Side chains at the interface between a minibinder and phytanoyl-CoA dioxygenase

The surface we are looking at, on a bacterial phytanoyl-CoA dioxygenase, is made mostly of loops, with short helical stretches and a mix of hydrophobic and charged side chains. Covering it is a three-helix minibinder of 64 residues.

Here is the target: MKSIEAINKNSIGERNLSTIGEQSFRLNDRANGEPLRVLSEADWRFWRENGYIVIKQAIDGAHADRLQKLMWEFEEMDPADPSTWYPPLKSQLRKTELSFNAGMIELYNHQYLWDARQTPRVHQAFADVWGTEKLWVSIDRMNFNLPPEPGFVFKSFMHWDYDPDTDPQNVQGVLAVNDQLDEEVGGFVCVPELYRNYAEWRREQPDNWDWYRPDVSEFQFVNVYLAKGDLLIFNSKLCHGIRQNKSKDKVRLAQYISMMPAREENQALRDWRIRSWSERLAPEGYSLHGDPRNWEQTKYRRAVLTALGEKLLGLSPWQE

And here is the starting binder: DPLFEHIKEFLRNRVKFRPDSSEDTLDEIVQLLRIQGESDEYIENIRKAYKEIVEEVVEEEERQ

A model of the two together, with the target as the first chain:
């Protein structure tokens, strides 16, 4: 057992630091009888059996197009000219996030990201999986997945983000900013069979098994394909990975959006979230170098929030 | 050298928060630096900095 691994593997936070809450809330089990808002009854059964659900057209195509344009603008790359996608590090230091940090785009608080977060359909989808509307939204970033070149290779493995034995109560969301329907562009892959059969499978594992990178080779993997504007939501108990982009000239573009029960009693977290939005600050611990140009502070403006957006941030309380 | 300092800080954060991928990240950085024409000496200095960073993070963990 690795001592450093134990410290860092308990950190859910590298992607969700600003929204980490206590694990006192539980995902919806429909025991309270409340009707679903966005999921059909068939969608609910699928979600329960497979540990993920795709919300078709969670945002409209025009919004997704604006996000795409923003991503190409921010990275200063030409979608029609692949030679612009792989600049030397000395000329653009910020590209280390794109190359060595799995394609991360260091934008957190741009208006278009907040427009997606404060879309009622997106909120209502998360409300269905949580069983409450009183949620906070992640202040997370975007992903720009390029065809691999030396130094621009993303490697992934089948994993859980949390030890499944702890009965983790979390979900994560991935909003498709462009069509990710071609098999060659890669994307989310998961093991719903393991999700359904975890208890039986777990009893066959040794006491000292590696929960982070389990041996799941016996299971059939399921590839998930997303159309532009679709939102994938997956349960923290779903073993998953990311298939490599094997195309020559296609990209996979996404915005990470998660929601979880609001932690209104945690004033330090609430204050930090409000400062992140107001001052356009990145979540602590995600990346220290981000964008040396400081475009979030200099080129872009503070996002305008709807009444829903204010509640999802924690600027206004959930009440009544 | 701004690039060198940038890489050191990136590696420090990777070791602290994603230690299981930090060595892969180092190898990717080294490979890219070679393709971009950086000297063997420059690359060796990056590898030395990484080793020092790993030692520093381990020592900090033990003090806590």
């Amino acid at each position: 057992m690795k001592s450093i691994e134990a410290i860092n593997k308990n950190s859910i936070g590298e992607r969700n630091l600003s929204t980490i809450g206590e694990q006192s809330f539980r995902l919806n089990d429909r025991a309270n009888g409340e009707p679903l808002r966005v999921l059909s009854e068939a969608d609910w059964r699928f979600w329960r059996e497979n540990g993920y659900i795709v919300i078709k057209q969670a945002i409209d195509g025009a919004h997704a197009d604006r996000l795409q344009k923003l991503m190409w603008e921010f990275e200063e790359m030409d979608p029609a000219d692949p030679s612009t996608w792989y600049p030397p590090l000395k000329s653009q230091l910020r590209k280390t996030e794109l190359s060595f940090n799995a394609g991360m785009i260091e934008l957190y608080n741009h208006q278009y990201l907040w427009d997606a977060r404060q879309t009622p359909r997106v909120h209502q989808a998360f409300a269905d999986v949580w069983g409450t509307e009183k949620l906070w939204v992640s202040i997370d970033r975007m992903n720009f997945n390029l065809p691999p070149e030396p130094g621009f290779v993303f490697k992934s493995f089948m994993h859980w983000d949390y030890d499944p034995d702890t009965d983790p109560q979390n979900v994560q969301g991935v909003l498709a900013v462009n069509d990710q329907l071609d098999e060659e562009v890669g994307g989310f892959v998961c093991v719903p069979e393991l999700y359904r059969n975890y208890a039986e499978w777990r009893r066959e594992q040794p006491d000292n098994w590696d929960w982070y990178r389990p041996d799941v080779s016996e299971f059939q993997f399921v590839n998930v394909y997303l159309a532009k504007g679709d939102l994938l939501i997956f349960n923290s108990k779903l073993c998953h990975g990311i298939r490599q982009n094997k195309s020559k000239d296609k990209v996979r573009l996404a915005q990470y959006i998660s929601m979880m029960p609001a932690r209104e009693e945690n004033q330090a977290l609430r204050d930090w979230r409000i400062r992140s939005w107001s001052e356009r600050l990145a979540p602590e611990g995600y990346s220290l170098h981000g964008d040396p140009r400081n475009w979030e502070q200099t080129k872009y403006r503070r996002a305008v929030l709807t009444a829903l957006g204010e509640k999802l941030l924690g600027l206004s309380p959930w009440q009544e | 050298d701004p690039l060198f300092e940038h890489i050191k800080e990136f590696l420090r954060n990777r070791v602290k928060f994603r230690p299981d991928s930090s060595e892969d990240t180092l190898d990717e950085i080294v490979q890219l630096l070679r393709i971009q024409g950086e000297s063997d000496e420059y690359i060796e200095n990056i590898r030395k900095a990484y080793k020092e960073i790993v030692e520093e993070v381990v020592e900090e963990e033990e003090r806590q």

Every structure here is computed rather than measured, as is every verdict on whether binding rises, falls or holds.

At the start, the binder's first helix lies along target Leu93, Thr96, Phe100 and His289, its second covers Leu89, Phe100 and Phe152, and its third reaches Ile7. Each mutant is built from the best design so far, the incumbent, and compared with it. Substitutions always refer to the binder.

1. Should p.Glu28Arg be adopted, the target is predicted to be held far more tightly. Glu28, in the binder's second helix, only grazes target Val153, whereas arginine lies against target Phe100, Ala102 and Phe152. Its long chain and flat, cationic tip probably suit those aromatic rings better than a carboxylate does. Nearby, binder Asp24 meets target Phe157, and binder Gln31 gains contact with target Phe152 and a hydrogen bond to the Val153 backbone. Binder Arg14 loses its hydrogen bond to target Asn101, and binder Ile35 leaves target Pro150. We carry Arg28 forward.

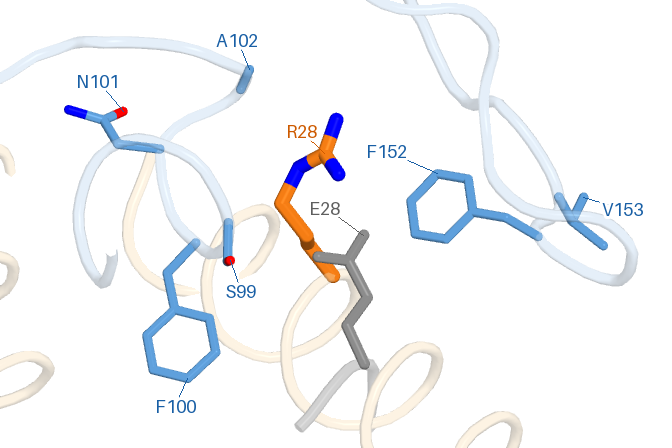
The p.Glu28Arg site, with the old side chain in gray, the new one in orange, and target residues including Phe100, Ala102 and Phe152 in blue. Here and below, any dashes link polar atoms that lie close in one sampled model; only those that persist from model to model count as bonds in the text.

2. Predicted binding by the p.Glu38Arg mutant trails far behind that of the incumbent. Glu38, in a binder loop, sits at the edge of contact with target Lys90, its salt-bridge partner in the starting design. The mutant cannot be placed reliably on the target, so we can only infer that a positive charge beside that lysine is unwelcome. Glu38 stays.

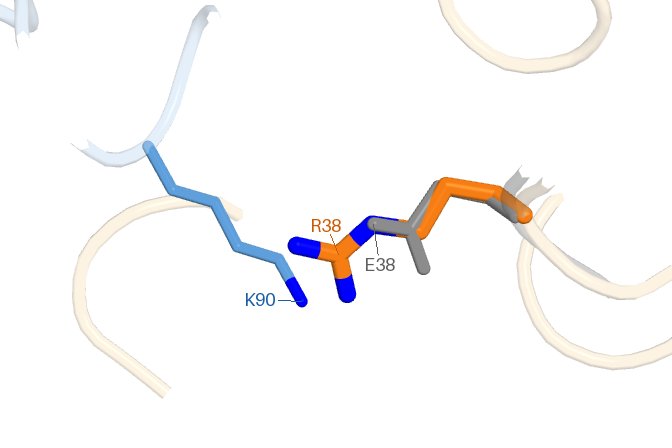
Target Lys90 beside p.Glu38Arg, drawn on the incumbent's pose.

3. As long as p.Arg14Asn/p.Arg18Val is included, the binder is expected to underperform the incumbent badly. Arg14, in the binder's first helix, lies near the like charge of target Arg141, and Arg18, in the following loop, just brushes target Gly285. Neither looks valuable, and the mutant has no dependable bound model, so the contacts do not explain the loss. We keep both arginines.

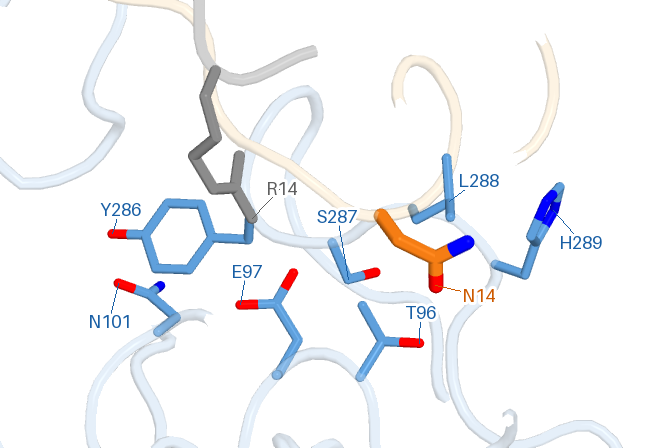
The p.Arg14Asn substitution on the incumbent's pose, with target residues including Glu97, Asn101 and Leu288.

4. Next is p.Leu3Val: a large predicted regression from the incumbent. Leu3, early in the binder's first helix, rests against target Leu89 and Lys90. With valine, no convincing complex emerges. A shorter, beta-branched side chain may fail to reach that loop, or may weaken the helix. Leu3 remains.

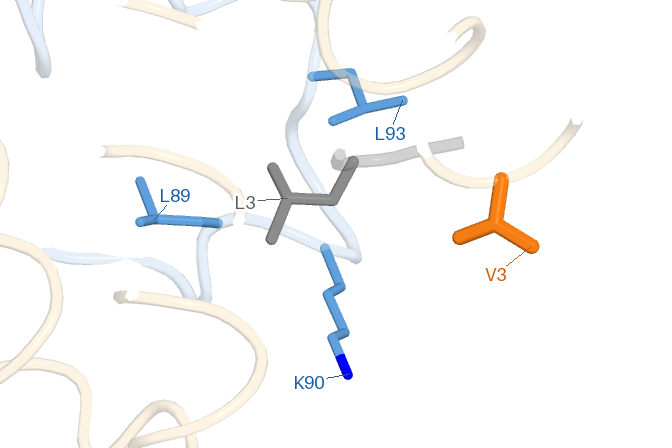
Target Leu89, Lys90 and Leu93 around p.Leu3Val, drawn on the incumbent's pose.

5. Should we adopt p.Gln31Lys/p.Leu32Phe, the modelled hold on the target becomes far weaker. In the second helix, binder Gln31 lies against target Phe152 and Val153 and bonds to the latter's backbone, while binder Leu32 touches target Phe100 and Phe152. The mutant's placement is uncertain. Lysine may forfeit the hydrogen bond, or phenylalanine may crowd the aromatic patch, but we cannot separate the effects. Neither is kept.

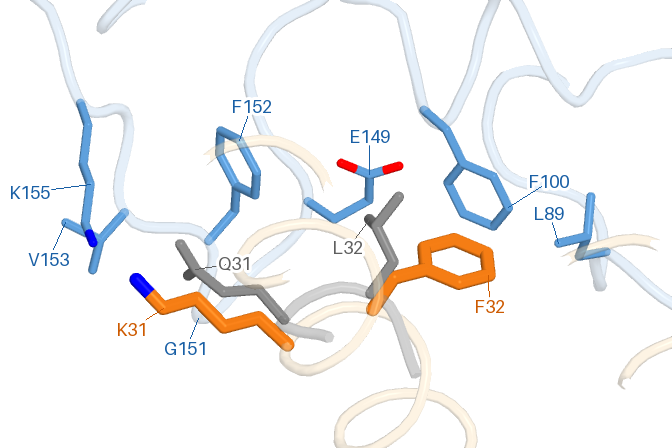
The p.Gln31Lys/p.Leu32Phe pair with target residues including Leu89, Phe100, Phe152 and Val153.

6. Computed binding by the p.Asn13Phe mutant surpasses that of the incumbent. Asn13, in the binder's first helix, hardly reaches target Gly285 and Ser287. Phenylalanine spreads along the target loop through Gly285, Tyr286, Ser287 and Leu288, and the likely benefit is burial of surface that the small amide leaves open. Phe13 joins Arg28 in the incumbent.

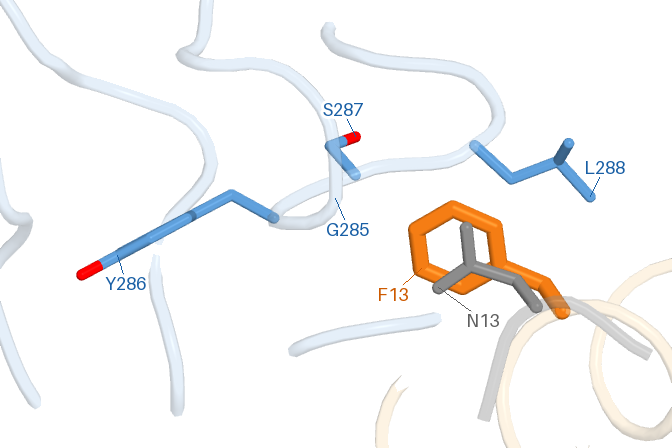
The p.Asn13Phe site with target Gly285, Tyr286, Ser287 and Leu288.

7. With p.Glu61Ala included, the binder is predicted to track the incumbent closely. Glu61, in the binder's third helix, skims target Ile7, Asn8 and Ser11, and alanine makes no lasting contact. Binder Val58 picks up target Ser3, while binder Val15, Arg18 and Glu55 lose their contacts with target Ile4, Gly285 and Lys2, respectively. This edge of the interface seems able to rearrange at little cost. The incumbent stands.

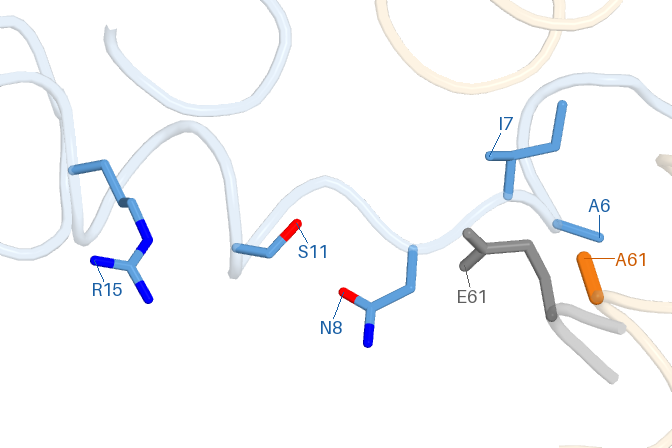
The p.Glu61Ala site with target residues including Ile7, Asn8 and Ser11.

8. Now p.Phe17Glu/p.Gln31Ile: a steep computed decline from the incumbent. Binder Phe17, in the first helix, rests on target Gly285, and binder Gln31 still lies on target Phe152 and bonds to the Val153 backbone. We have no trustworthy pose for the mutant. An isoleucine side chain cannot make that bond, which is a plausible cause, although the new charge at position 17 could also contribute. Both substitutions are dropped.

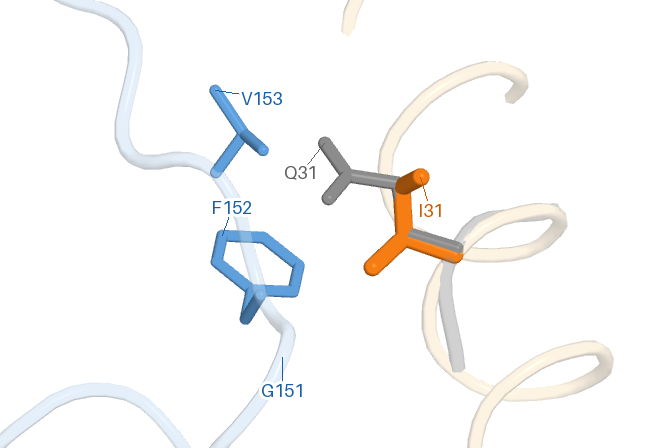
Target Gly151, Phe152 and Val153 around p.Gln31Ile, drawn on the incumbent's pose.

9. Should p.Val57Ile/p.Glu61Arg be adopted, the target is expected to be held about as tightly as before. In the binder's third helix, position 57 touches target Ile7 with either side chain, and Arg61 settles against that same isoleucine, which glutamate only skims. Binder Arg18 loses its hydrogen bond to the backbone of target Gly285. The extra bulk brings no evident net gain, so we keep the incumbent.

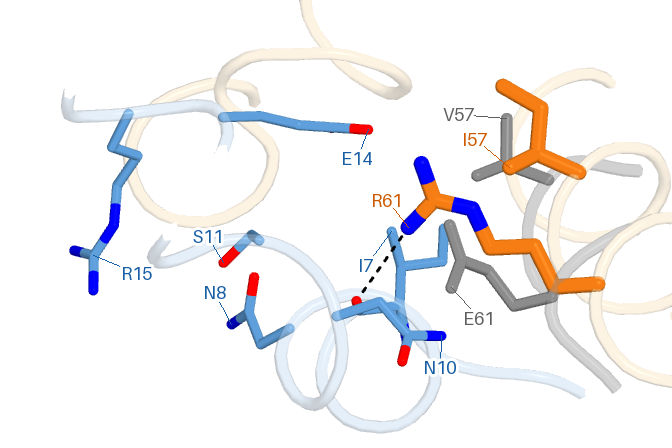
The p.Val57Ile/p.Glu61Arg pair with target residues including Ile7, Asn8 and Ser11.

10. Modelled binding by the p.Arg18Phe/p.Gln36Asp mutant resembles that of the incumbent. Binder position 18 trades its bond to target Gly285 for nonpolar contact with target Ile12. Gln36, ending the binder's second helix, lies against target Pro88 and Leu89 and bonds to the backbones of Pro87 and Leu89; aspartate retains only the Leu89 bond. Binder Leu32 and Leu33 also gain contact with that leucine, so gains may offset losses. Neither substitution goes forward.

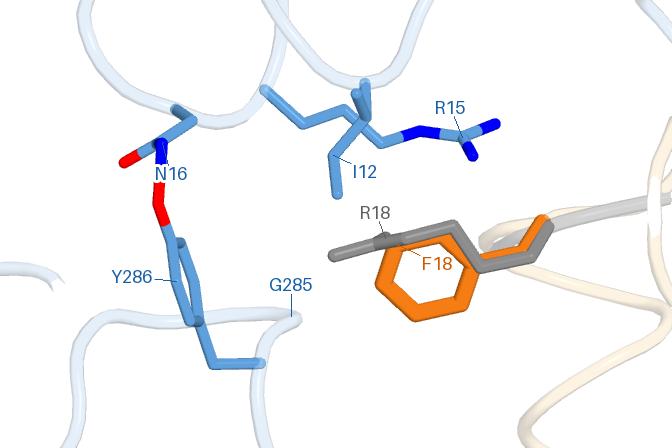
The p.Arg18Phe site with target residues including Ile12, Arg15 and Gly285.

11. As long as it carries p.Ile7Phe/p.Glu9Tyr, the binder is predicted to fall far short of the incumbent. In the first helix, the binder's own Ile7 touches target Phe100, and its Glu9 hydrogen-bonds to target His289. The mutant finds no well-defined position. A ring at position 7 may be too bulky, or tyrosine may disrupt the histidine contact; this pair cannot tell us which. The incumbent is unchanged.

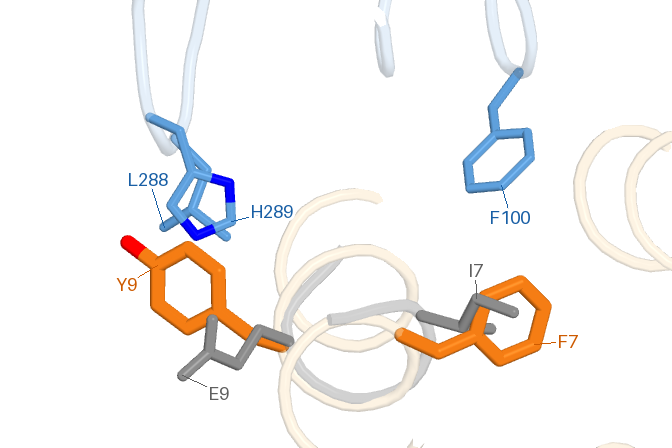
Target Phe100, Leu288 and His289 around p.Ile7Phe/p.Glu9Tyr, drawn on the incumbent's pose.

12. We come to p.Phe10Tyr/p.Gln36Asn: a predicted improvement on the incumbent. Phe10, in the binder's first helix, sits against target Thr96, Glu97 and Phe100. Tyrosine preserves those contacts, reaches target Leu288 and adds a hydrogen bond to Glu97. Binder Asn36 gives up target Pro87 and Pro88 but still touches Leu89 and bonds to its backbone. Elsewhere, binder Glu9 and Leu32 gain target Leu288 and Leu89, respectively, and binder His6 leaves target His289. The new hydroxyl is an attractive explanation, but neither substitution is tested alone. We carry both forward.

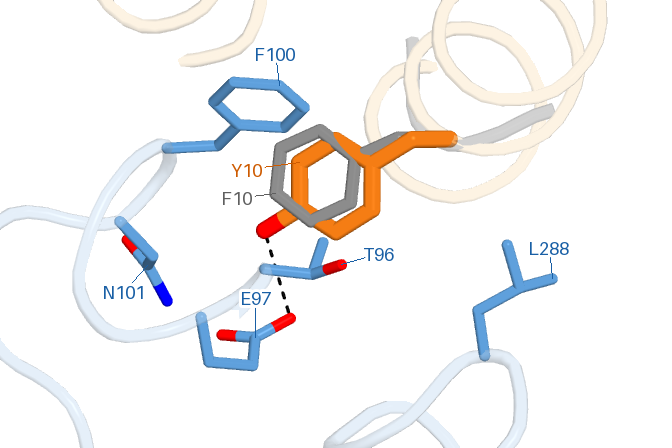
The p.Phe10Tyr site with target residues including Thr96, Glu97, Phe100 and Leu288.

13. Should we take p.Phe17Thr, the predicted grip on the target stays about the same. Binder Phe17 now lies against target Glu284 and Gly285, whereas threonine only brushes target Ile12 and Gly285. The ring apparently adds little, a reminder that a visible contact need not be an important one. The incumbent keeps its place.

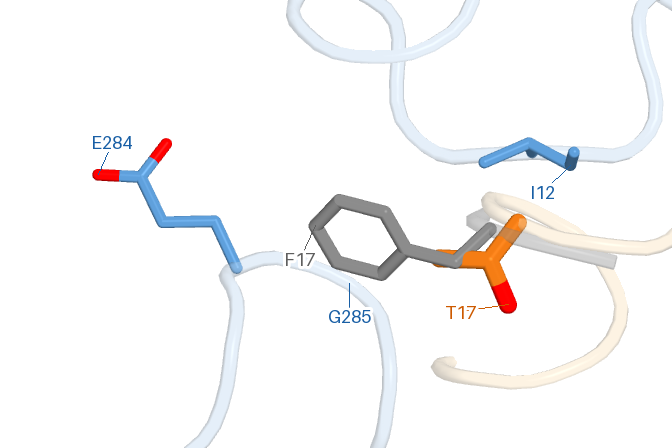
The p.Phe17Thr site with target Ile12, Glu284 and Gly285.

14. Computed binding by the p.Phe17Asn/p.Glu61Ala mutant is much like that of the incumbent. Binder Asn17 swaps the ring's contacts for a light touch on target Ile12 and Gly285, and binder position 61 remains marginal beside target Ile7. Binder Asp20 gains a salt bridge to target Lys9, while binder Arg14 and Val58 move away from target Arg141 and Ala6, respectively. Neither substitution is kept. This tolerance at position 17 points toward the loss of Gln31 as the trouble in mutant 8, though glutamate near target Glu284 could carry its own penalty.

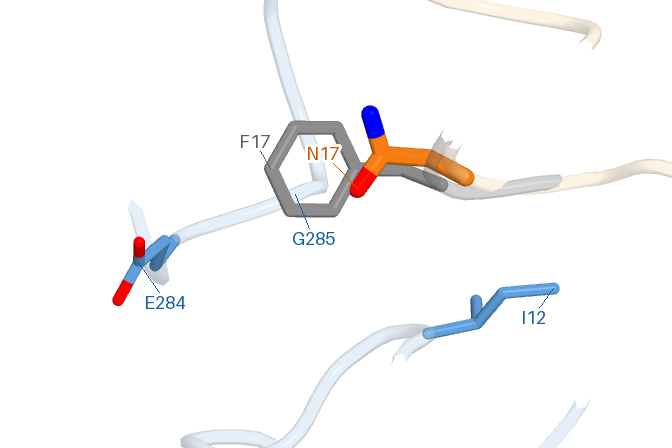
The p.Phe17Asn site with target Ile12, Glu284 and Gly285.

The best design overall is mutant 12, which carries p.Phe10Tyr/p.Asn13Phe/p.Glu28Arg/p.Gln36Asn and is predicted to bind far better than the start.

Its sequence is: DPLFEHIKEYLRFRVKFRPDSSEDTLDRIVQLLRINGESDEYIENIRKAYKEIVEEVVEEEERQ

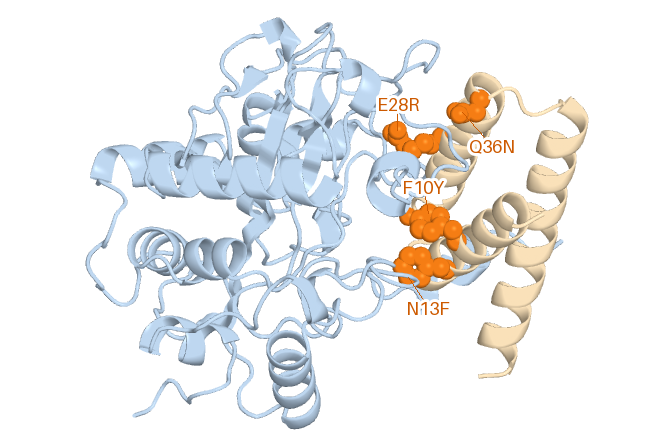
The whole final complex, with the target in pale blue, the binder in pale orange and the side chains that differ from the start as orange spheres.

So what does this target want? The predictions favor an interface carried by the binder's first two helices. Around target Phe100 and Phe152, they favor arginine at binder position 28, together with aliphatic Ile7 and Leu32 and a Gln31 amide bonded to the target backbone. They favor an aromatic ring at 13 along the target loop from Gly285 to Leu288. As a pair, they also favor Tyr10 and Asn36, which hydrogen-bond to target Glu97 and the Leu89 backbone. Beside target Lys90, they prefer leucine at 3 and glutamate at 38.

The predictions argue against shortening binder Leu3 to valine or reversing the charge at 38. With less certainty, because the evidence comes from paired substitutions, they also argue against replacing binder Arg14 or Gln31 and against aromatic rings at 7, 9 or 32. Binder positions 17, 18, 57 and 61 each accept some change, but no mutant altering them improves predicted binding.